Exploring a minibinder for a CopG family transcriptional regulator

The target, a CopG family transcriptional regulator from the TACK group: MEKKRGADRTGIRALLGPPEKEEKVEKGEVEKPEVREEPEVREVDLIGRAVDMALRMPRVTIHSPITSAFVRYMKAKDPGFDISGFLRDIVERGIMDRNPDIYRKVMEELRRRKVKEVEERLGIRG

The starting binder, 77 residues long: SEEDDEDDDDEEERRRQFRRALRRFRPLIRLVRANERNGGSDRVYRRLLDRAIEVMDEAAFDNDLSFDEFIEAYLAA

Co-folded model of the target and the binder:
Amino acid sequence: MEKKRGADRTGIRALLGPPEKEEKVEKGEVEKPEVREEPEVREVDLIGRAVDMALRMPRVTIHSPITSAFVRYMKAKDPGFDISGFLRDIVERGIMDRNPDIYRKVMEELRRRKVKEVEERLGIRG
Amino acid sequence: SEEDDEDDDDEEERRRQFRRALRRFRPLIRLVRANERNGGSDRVYRRLLDRAIEVMDEAAFDNDLSFDEFIEAYLAA
């Protein structure tokens, strides 16, 4: 068992790393990644893309045995129990409670895109 | 098996709900188009269109369809 160690503990390779890594931070001339341009512009972009995907795939799946058992029990006791409506209401309320600003922005973008799609696909202009 | 039976019943119910949604959606779209032809107000336009989208959203939710799938089905009918 040779010390697998030496290297693991000391990170000696990092020390020896071609110092040039001292990083010349001169790479300080590195331009900022576009990802950090404007937080709000990036947020609008991300929301728009997320909404676009959600309109094509509105389903989200979770792995939750307790949720599954609960709704299966409720449905067995009451065949009219609306599993999907029950879960949607709880989840969307939770999202609204924890992230009200994003919730509102997503709702607004969803509505805007649905209106746009109906207008374009059905040839209706407002 | 029972799972198969439940899937079949759900599928039939989905189709029924979908047809009901189309019957509700079409008149709303006709009203939207008529409002546009008659120079109706933008406020009436938005109300009618919002109502049509509500019908579509309910149907898509009840039938596990995407927004695009509902529109495609409407156009095909």

The site runs along the target's helix from R111 to L122 and into the loop ending at R125, with further patches at L55 to R59 and S84 to R88. It mixes positive charges with hydrophobic side chains, and the binder meets it with three helices and a loop. All structures and binding outcomes here are computed, not measured.

1. Where does D50L+E72S stand against the starting design? Level, by prediction, so neither swap is kept. Binder position 50 trades a salt bridge to target R111 for nonpolar contact, and position 72 trades one to target R121 for a hydrogen bond. New packing by binder I53 and M56 against target V118 may offset the lost charge pairs.

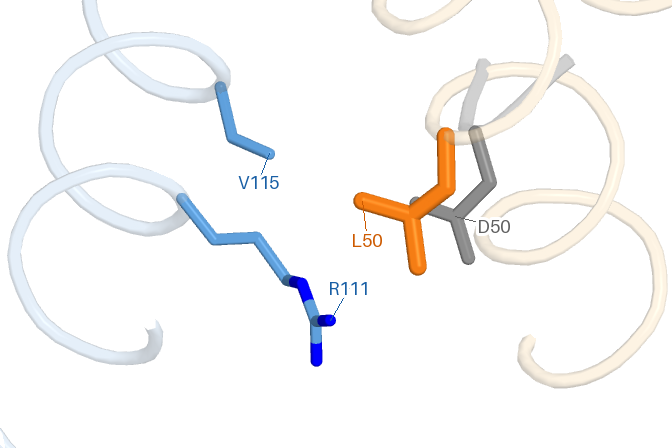
D50L is shown with target R111 and V115, with the old side chain gray, the new one orange and target residues blue. Dashes in these pictures mark polar contacts in a single prediction; the text counts only contacts that most of the models share.

2. Is it fair to claim that R33M+F67L binds better than the starting design? No, it is predicted to be about equal, and is set aside. Binder M33 rests against target I124, where arginine hydrogen-bonded to the L122 backbone. The smaller L67 keeps target K114 and E117 but loses L55 and V118. Binder M56 picks up V118, perhaps compensating.

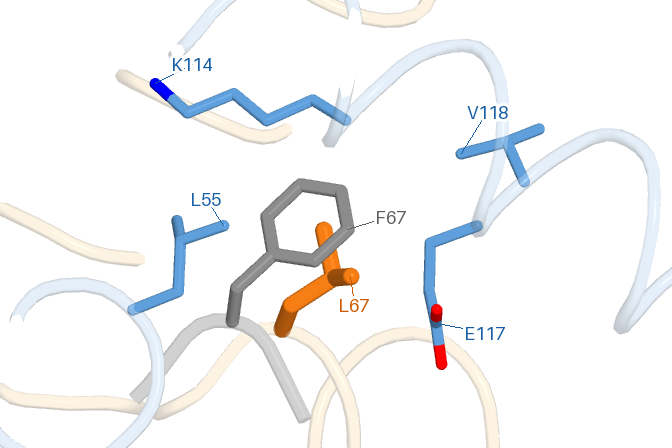
F67L is shown with target L55, K114, E117 and V118.

3. Does S66W+I71D at least match the starting design? No, its predicted binding falls far short. Binder S66 lay against target R56, but tryptophan finds no stable partner. D71 forms a salt bridge with target R121 in place of isoleucine's packing. The binder shifts and loses contacts with target I124, S84 and V118, so a new charge pair evidently need not mean a better fit.

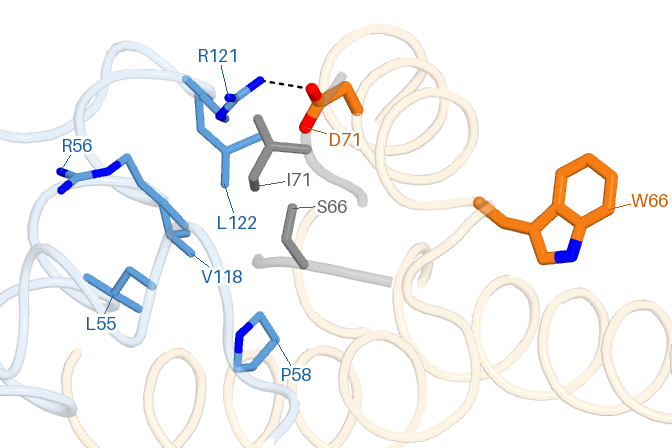
I71D and S66W are shown with target L55, R56, P58, V118, R121 and L122.

4. How does D57L+F67L compare with the starting design? It is predicted to fall behind. Binder D57 both touched target K114 and paired with its charge, whereas leucine makes no lasting contact. L67 retains only K114. The binder moves, and its D64 loses the salt bridge to target R59. Since F67L was tolerated in variant 2, suspicion falls on removing D57.

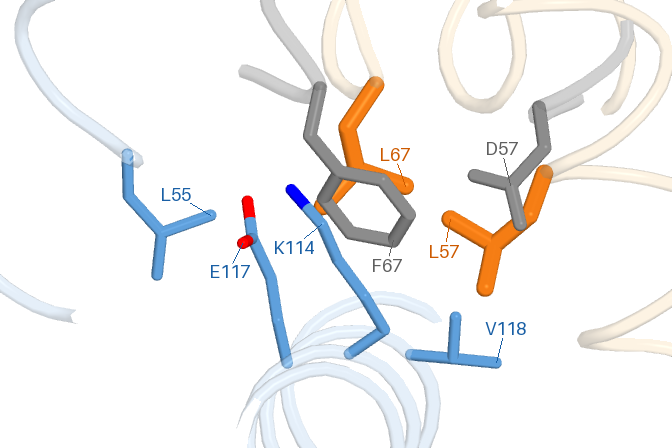
F67L and D57L are shown with target L55, K114, E117 and V118.

5. Would you agree that F25R+F61Y improves on the starting design? No, the prediction is weaker binding. Binder F25 covered target L122, and arginine, a poor match for that greasy surface, finds no steady contact. Neighboring binder I29 and R33 lose their hold too. Y61 gains a hydrogen bond to target D82 but gives up S84. Either swap could be responsible.

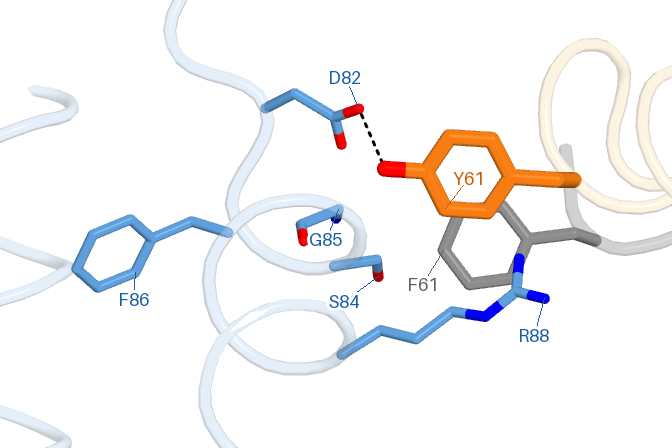
F61Y is shown with target D82, S84, G85, F86 and R88.

6. Is E72L+L75K at least as good as the starting design? No, it is expected to bind less well. Binder L72 only grazes target R121, where glutamate made a salt bridge. K75 goes beyond leucine's faint contact, hydrogen-bonding to the R121 backbone and touching L122. Still, removing an acid and adding a base beside an arginine plausibly worsens the charge match.

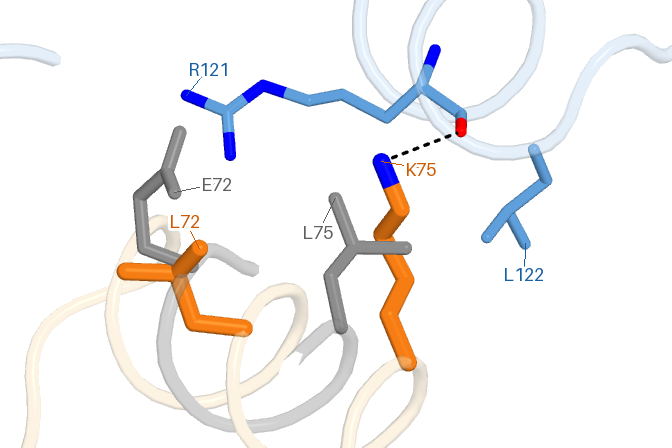
L75K and E72L are shown with target R121 and L122.

7. Where does D64W+F67Y land relative to the starting design? About level in the prediction, so it is not adopted. Binder W64 lies against target R59 instead of forming a salt bridge, a reasonable exchange since aromatic rings can stack with arginine. Y67 keeps target L55 and K114 but releases E117 and V118, which binder I71 and M56 respectively take up.

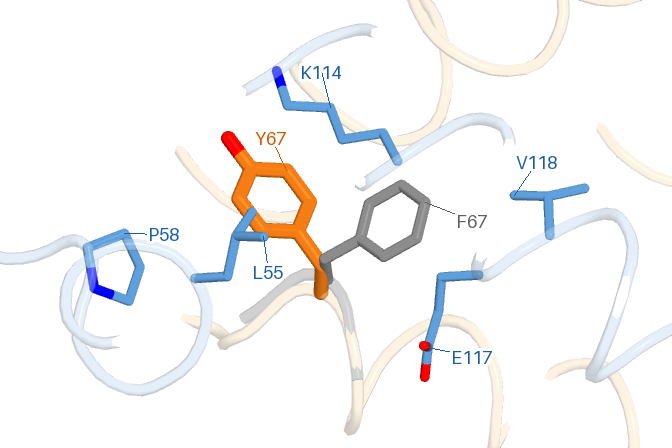
F67Y is shown with target L55, P58, K114, E117 and V118.

8. Does the claim hold that D62K+E72D outperforms the starting design? Yes, it is predicted to bind better and becomes the best design so far. Binder D62 had no regular partner, while lysine forms a salt bridge with target D82. The shorter D72 preserves the bridge to target R121, and binder E58 gains one to R88. Better charge pairing is a likely reason, though neither swap is tested alone.

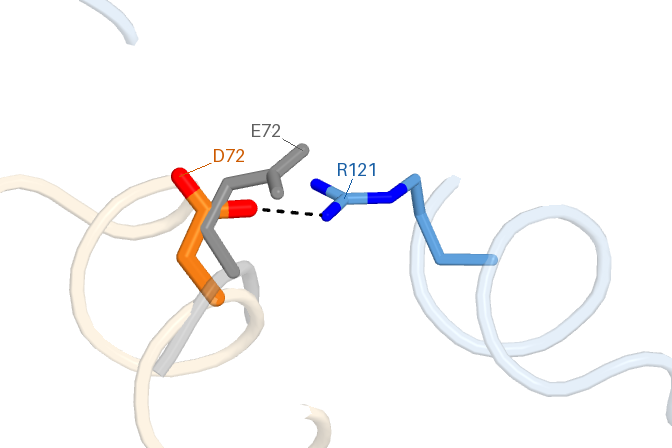
E72D is shown with target R121.

9. Does R33K+Y74R keep up with the best design so far? No, it falls short in the prediction. Binder K33 touches target I124 but drops arginine's hydrogen bond to the L122 backbone, a loss tolerated in variant 2. R74 still meets target L122, but with a charged chain replacing an aromatic ring, which may suit leucine less well. The bridge from binder K62 to target D82 also disappears.

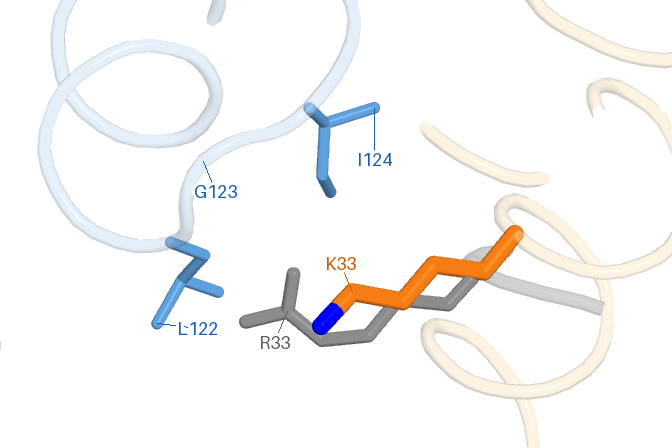
R33K is shown with target L122, G123 and I124.

10. Where does N63L+S66T stand against the best design so far? Ahead, by prediction, so both swaps carry forward. Binder position 63 has no steady target contact before or after. T66 keeps serine's contact with target P58 but leaves R56. Elsewhere, binder E36 gains a hydrogen bond to the target's R125 backbone and L49 meets V118, while K62 loses its bridge. The swapped residues' own contacts do not explain the gain.

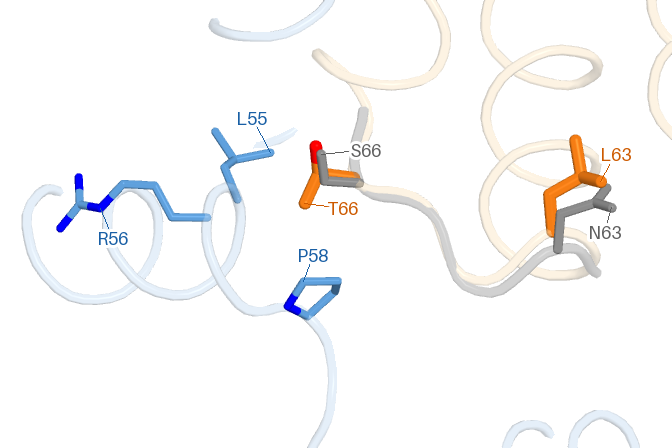
S66T and N63L are shown with target L55, R56 and P58.

11. Would you agree that L65I+D68S beats the best design so far? Yes, predicted binding improves, and this variant takes over. Binder D68 sat beside target E117, placing like charges together. Neutral serine hydrogen-bonds to E117 and keeps the backbone hydrogen bond to R121. Relieving that repulsion is a plausible explanation, although position 65, which has no steady target contact with either residue, could contribute indirectly.

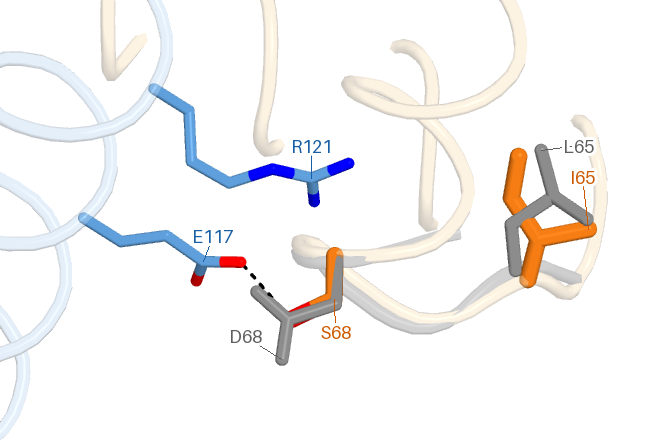
D68S and L65I are shown with target E117 and R121.

12. Does E58Q+D64F at least equal the best design so far? No, it is predicted to be far worse, and the model cannot place the binder reliably. The swaps remove the acids that paired binder E58 with target R88 and D64 with target R59. Losing both together may unmoor this end of the binder, but the new contacts are unknown.

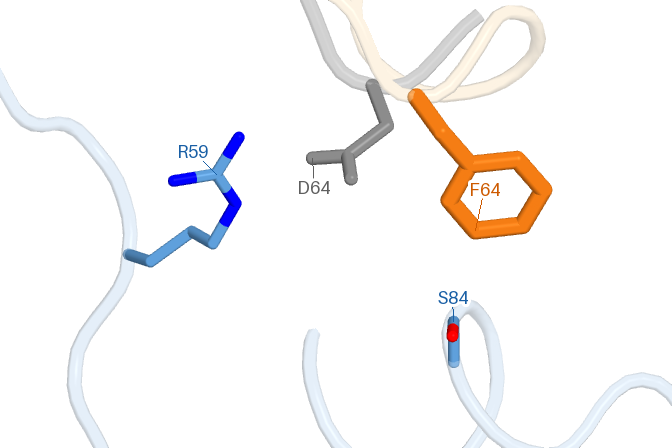
D64F, laid onto the earlier design's pose, is shown with target R59 and S84.

13. How does F25M+D64P compare with the best design so far? They are level in the prediction, so nothing changes. Binder M25 only brushes target L122, and P64 abandons the bridge to R59. Binder E36 exchanges its hydrogen bond to target R125 for a salt bridge, and L75 meets R121, possibly making up the difference. As in variant 7, the R59 bridge looks dispensable.

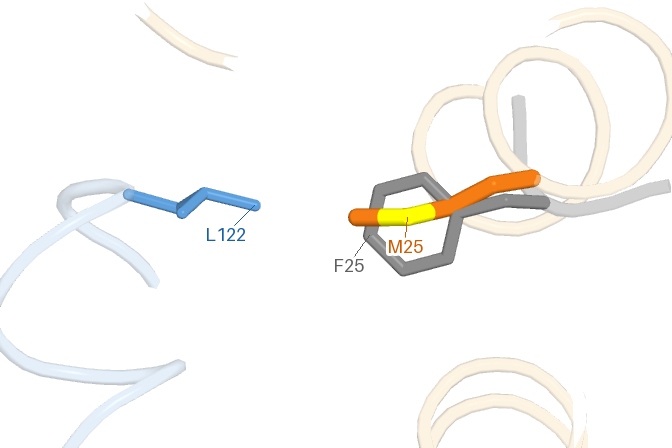
F25M is shown with target L122.

14. Is it fair to say that I53M+F67L improves on the best design so far? No, it is expected to bind worse. Binder M53 touches target K114 and V115, just as isoleucine did, while L67 keeps K114 and loses V118. A poorer fit along this helix is possible, but F67L was tolerated in variant 2, so the contacts do not settle the cause.

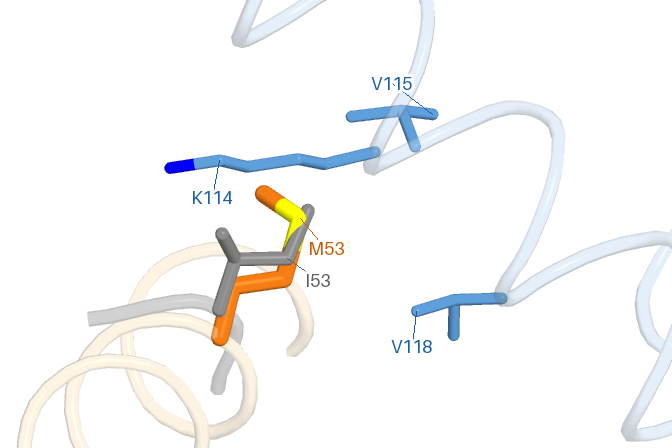
I53M is shown with target K114, V115 and V118.

15. Is D50M+F67W at least as good as the best design so far? No, the prediction puts it lower. Binder M50 rests against target R111, which aspartate now scarcely reached. W67 keeps target K114 and reaches L55 and L110, but leaves V118. The larger ring may sit less well here despite its wider reach, though D50M could share the cost.

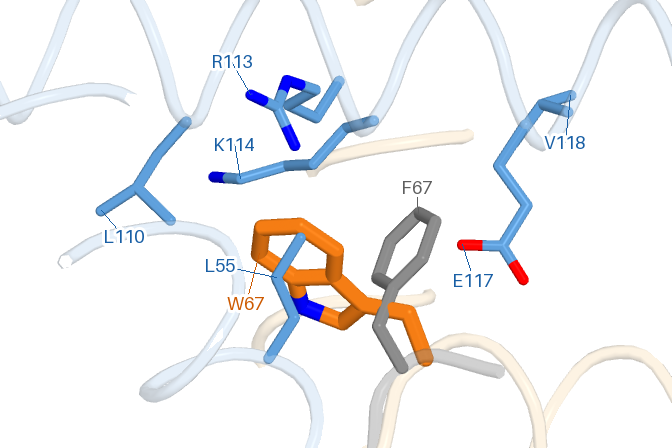
F67W is shown with target L55, L110, R113, K114, E117 and V118.

16. Where does E36L+F67W stand relative to the best design so far? Far behind, by prediction. Binder W67 again trades target V118 for L55 and L110. L36 still touches target R125 but cannot make glutamate's hydrogen bond to its backbone. With F67W common to this variant and the previous one, the steeper drop suggests that losing the acid at 36 costs more than losing the one at 50.

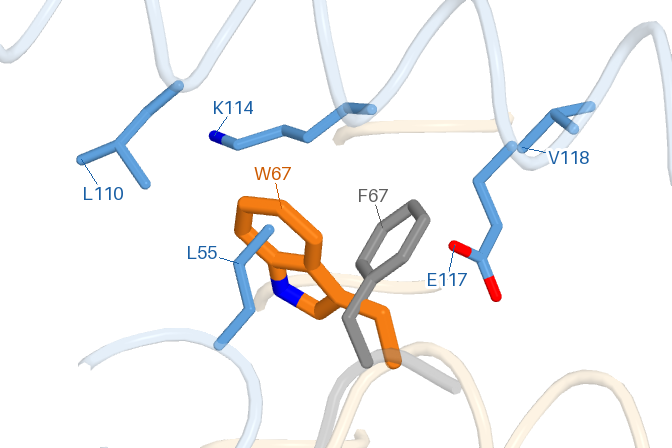
F67W is shown with target L55, L110, K114, E117 and V118.

17. Does the claim hold that S68L+D72S beats the best design so far? No, predicted binding is weaker. Binder L68 lies against target E117 and R121 without serine's hydrogen bonds, and S72 hardly reaches R121, ending the salt bridge. This charged patch probably prefers polar partners. Serine at 72 was tolerated in variant 1, but there it still hydrogen-bonded to R121.

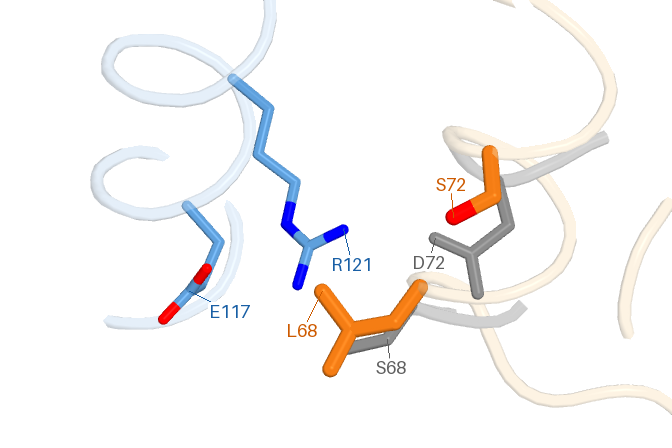
S68L and D72S are shown with target E117 and R121.

18. Does F61Y+F67M at least match the best design so far? No, it is predicted to fall short. Binder Y61 keeps target S84 and R88, and hydrogen-bonds to the G85 backbone where phenylalanine simply packed. M67 keeps K114 and adds L55 and E117, but loses V118. As in variant 5, tyrosine's new hydrogen bond comes with no overall gain, though its own effect is never isolated.

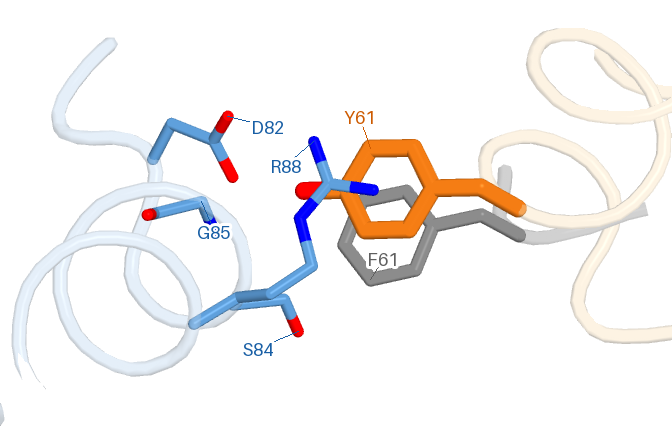
F61Y is shown with target D82, S84, G85 and R88.

The best design overall is variant 11, which carries D62K+N63L+L65I+S66T+D68S+E72D. It is predicted to bind far better than the starting design, with a confidently modelled interface.

Its sequence: SEEDDEDDDDEEERRRQFRRALRRFRPLIRLVRANERNGGSDRVYRRLLDRAIEVMDEAAFKLDITFSEFIDAYLAA

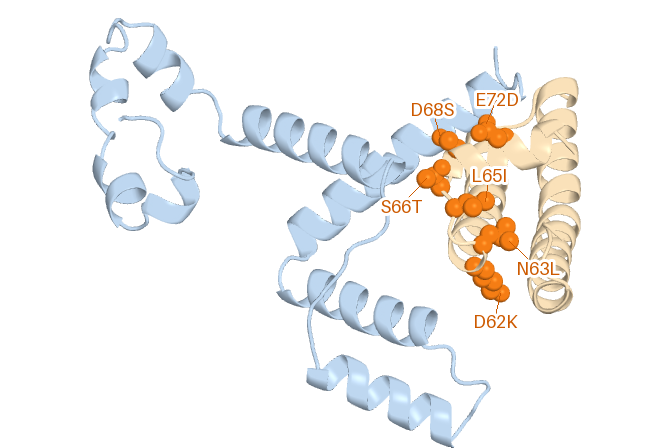
The whole final complex is shown with the target pale blue, the binder pale orange and the side chains that differ from the start as orange spheres.

So what does this target want from a binder? The predictions favor hydrophobic cover for its exposed nonpolar residues: binder F25, I29 and Y74 on target L122, V32 and Y45 on I124, L49 and I53 on V115, and M56 and F67 on V118. Phenylalanine looks the safest choice at binder 61, against target S84 to R88, and at 67, where no variant with a replacement comes out ahead.

Around that core, they favor acids facing the target's bases: binder E36 and D42 at target R125, D57 at K114, E58 at R88 and D72 at R121. Opposite target E117, a small neutral hydrogen-bonding residue such as S68 is preferred, and threonine is accommodated at 66. Binder positions 50 and 64 appear more forgiving.

The predictions argue against an acid facing target E117, arginine in place of the rings covering L122, tryptophan at binder 66 or 67, aspartate at 71, leucine at 36, 57 or 72, and removing the acids at 58 and 64 together. Because every variant carries two swaps, these single-position preferences remain inferences.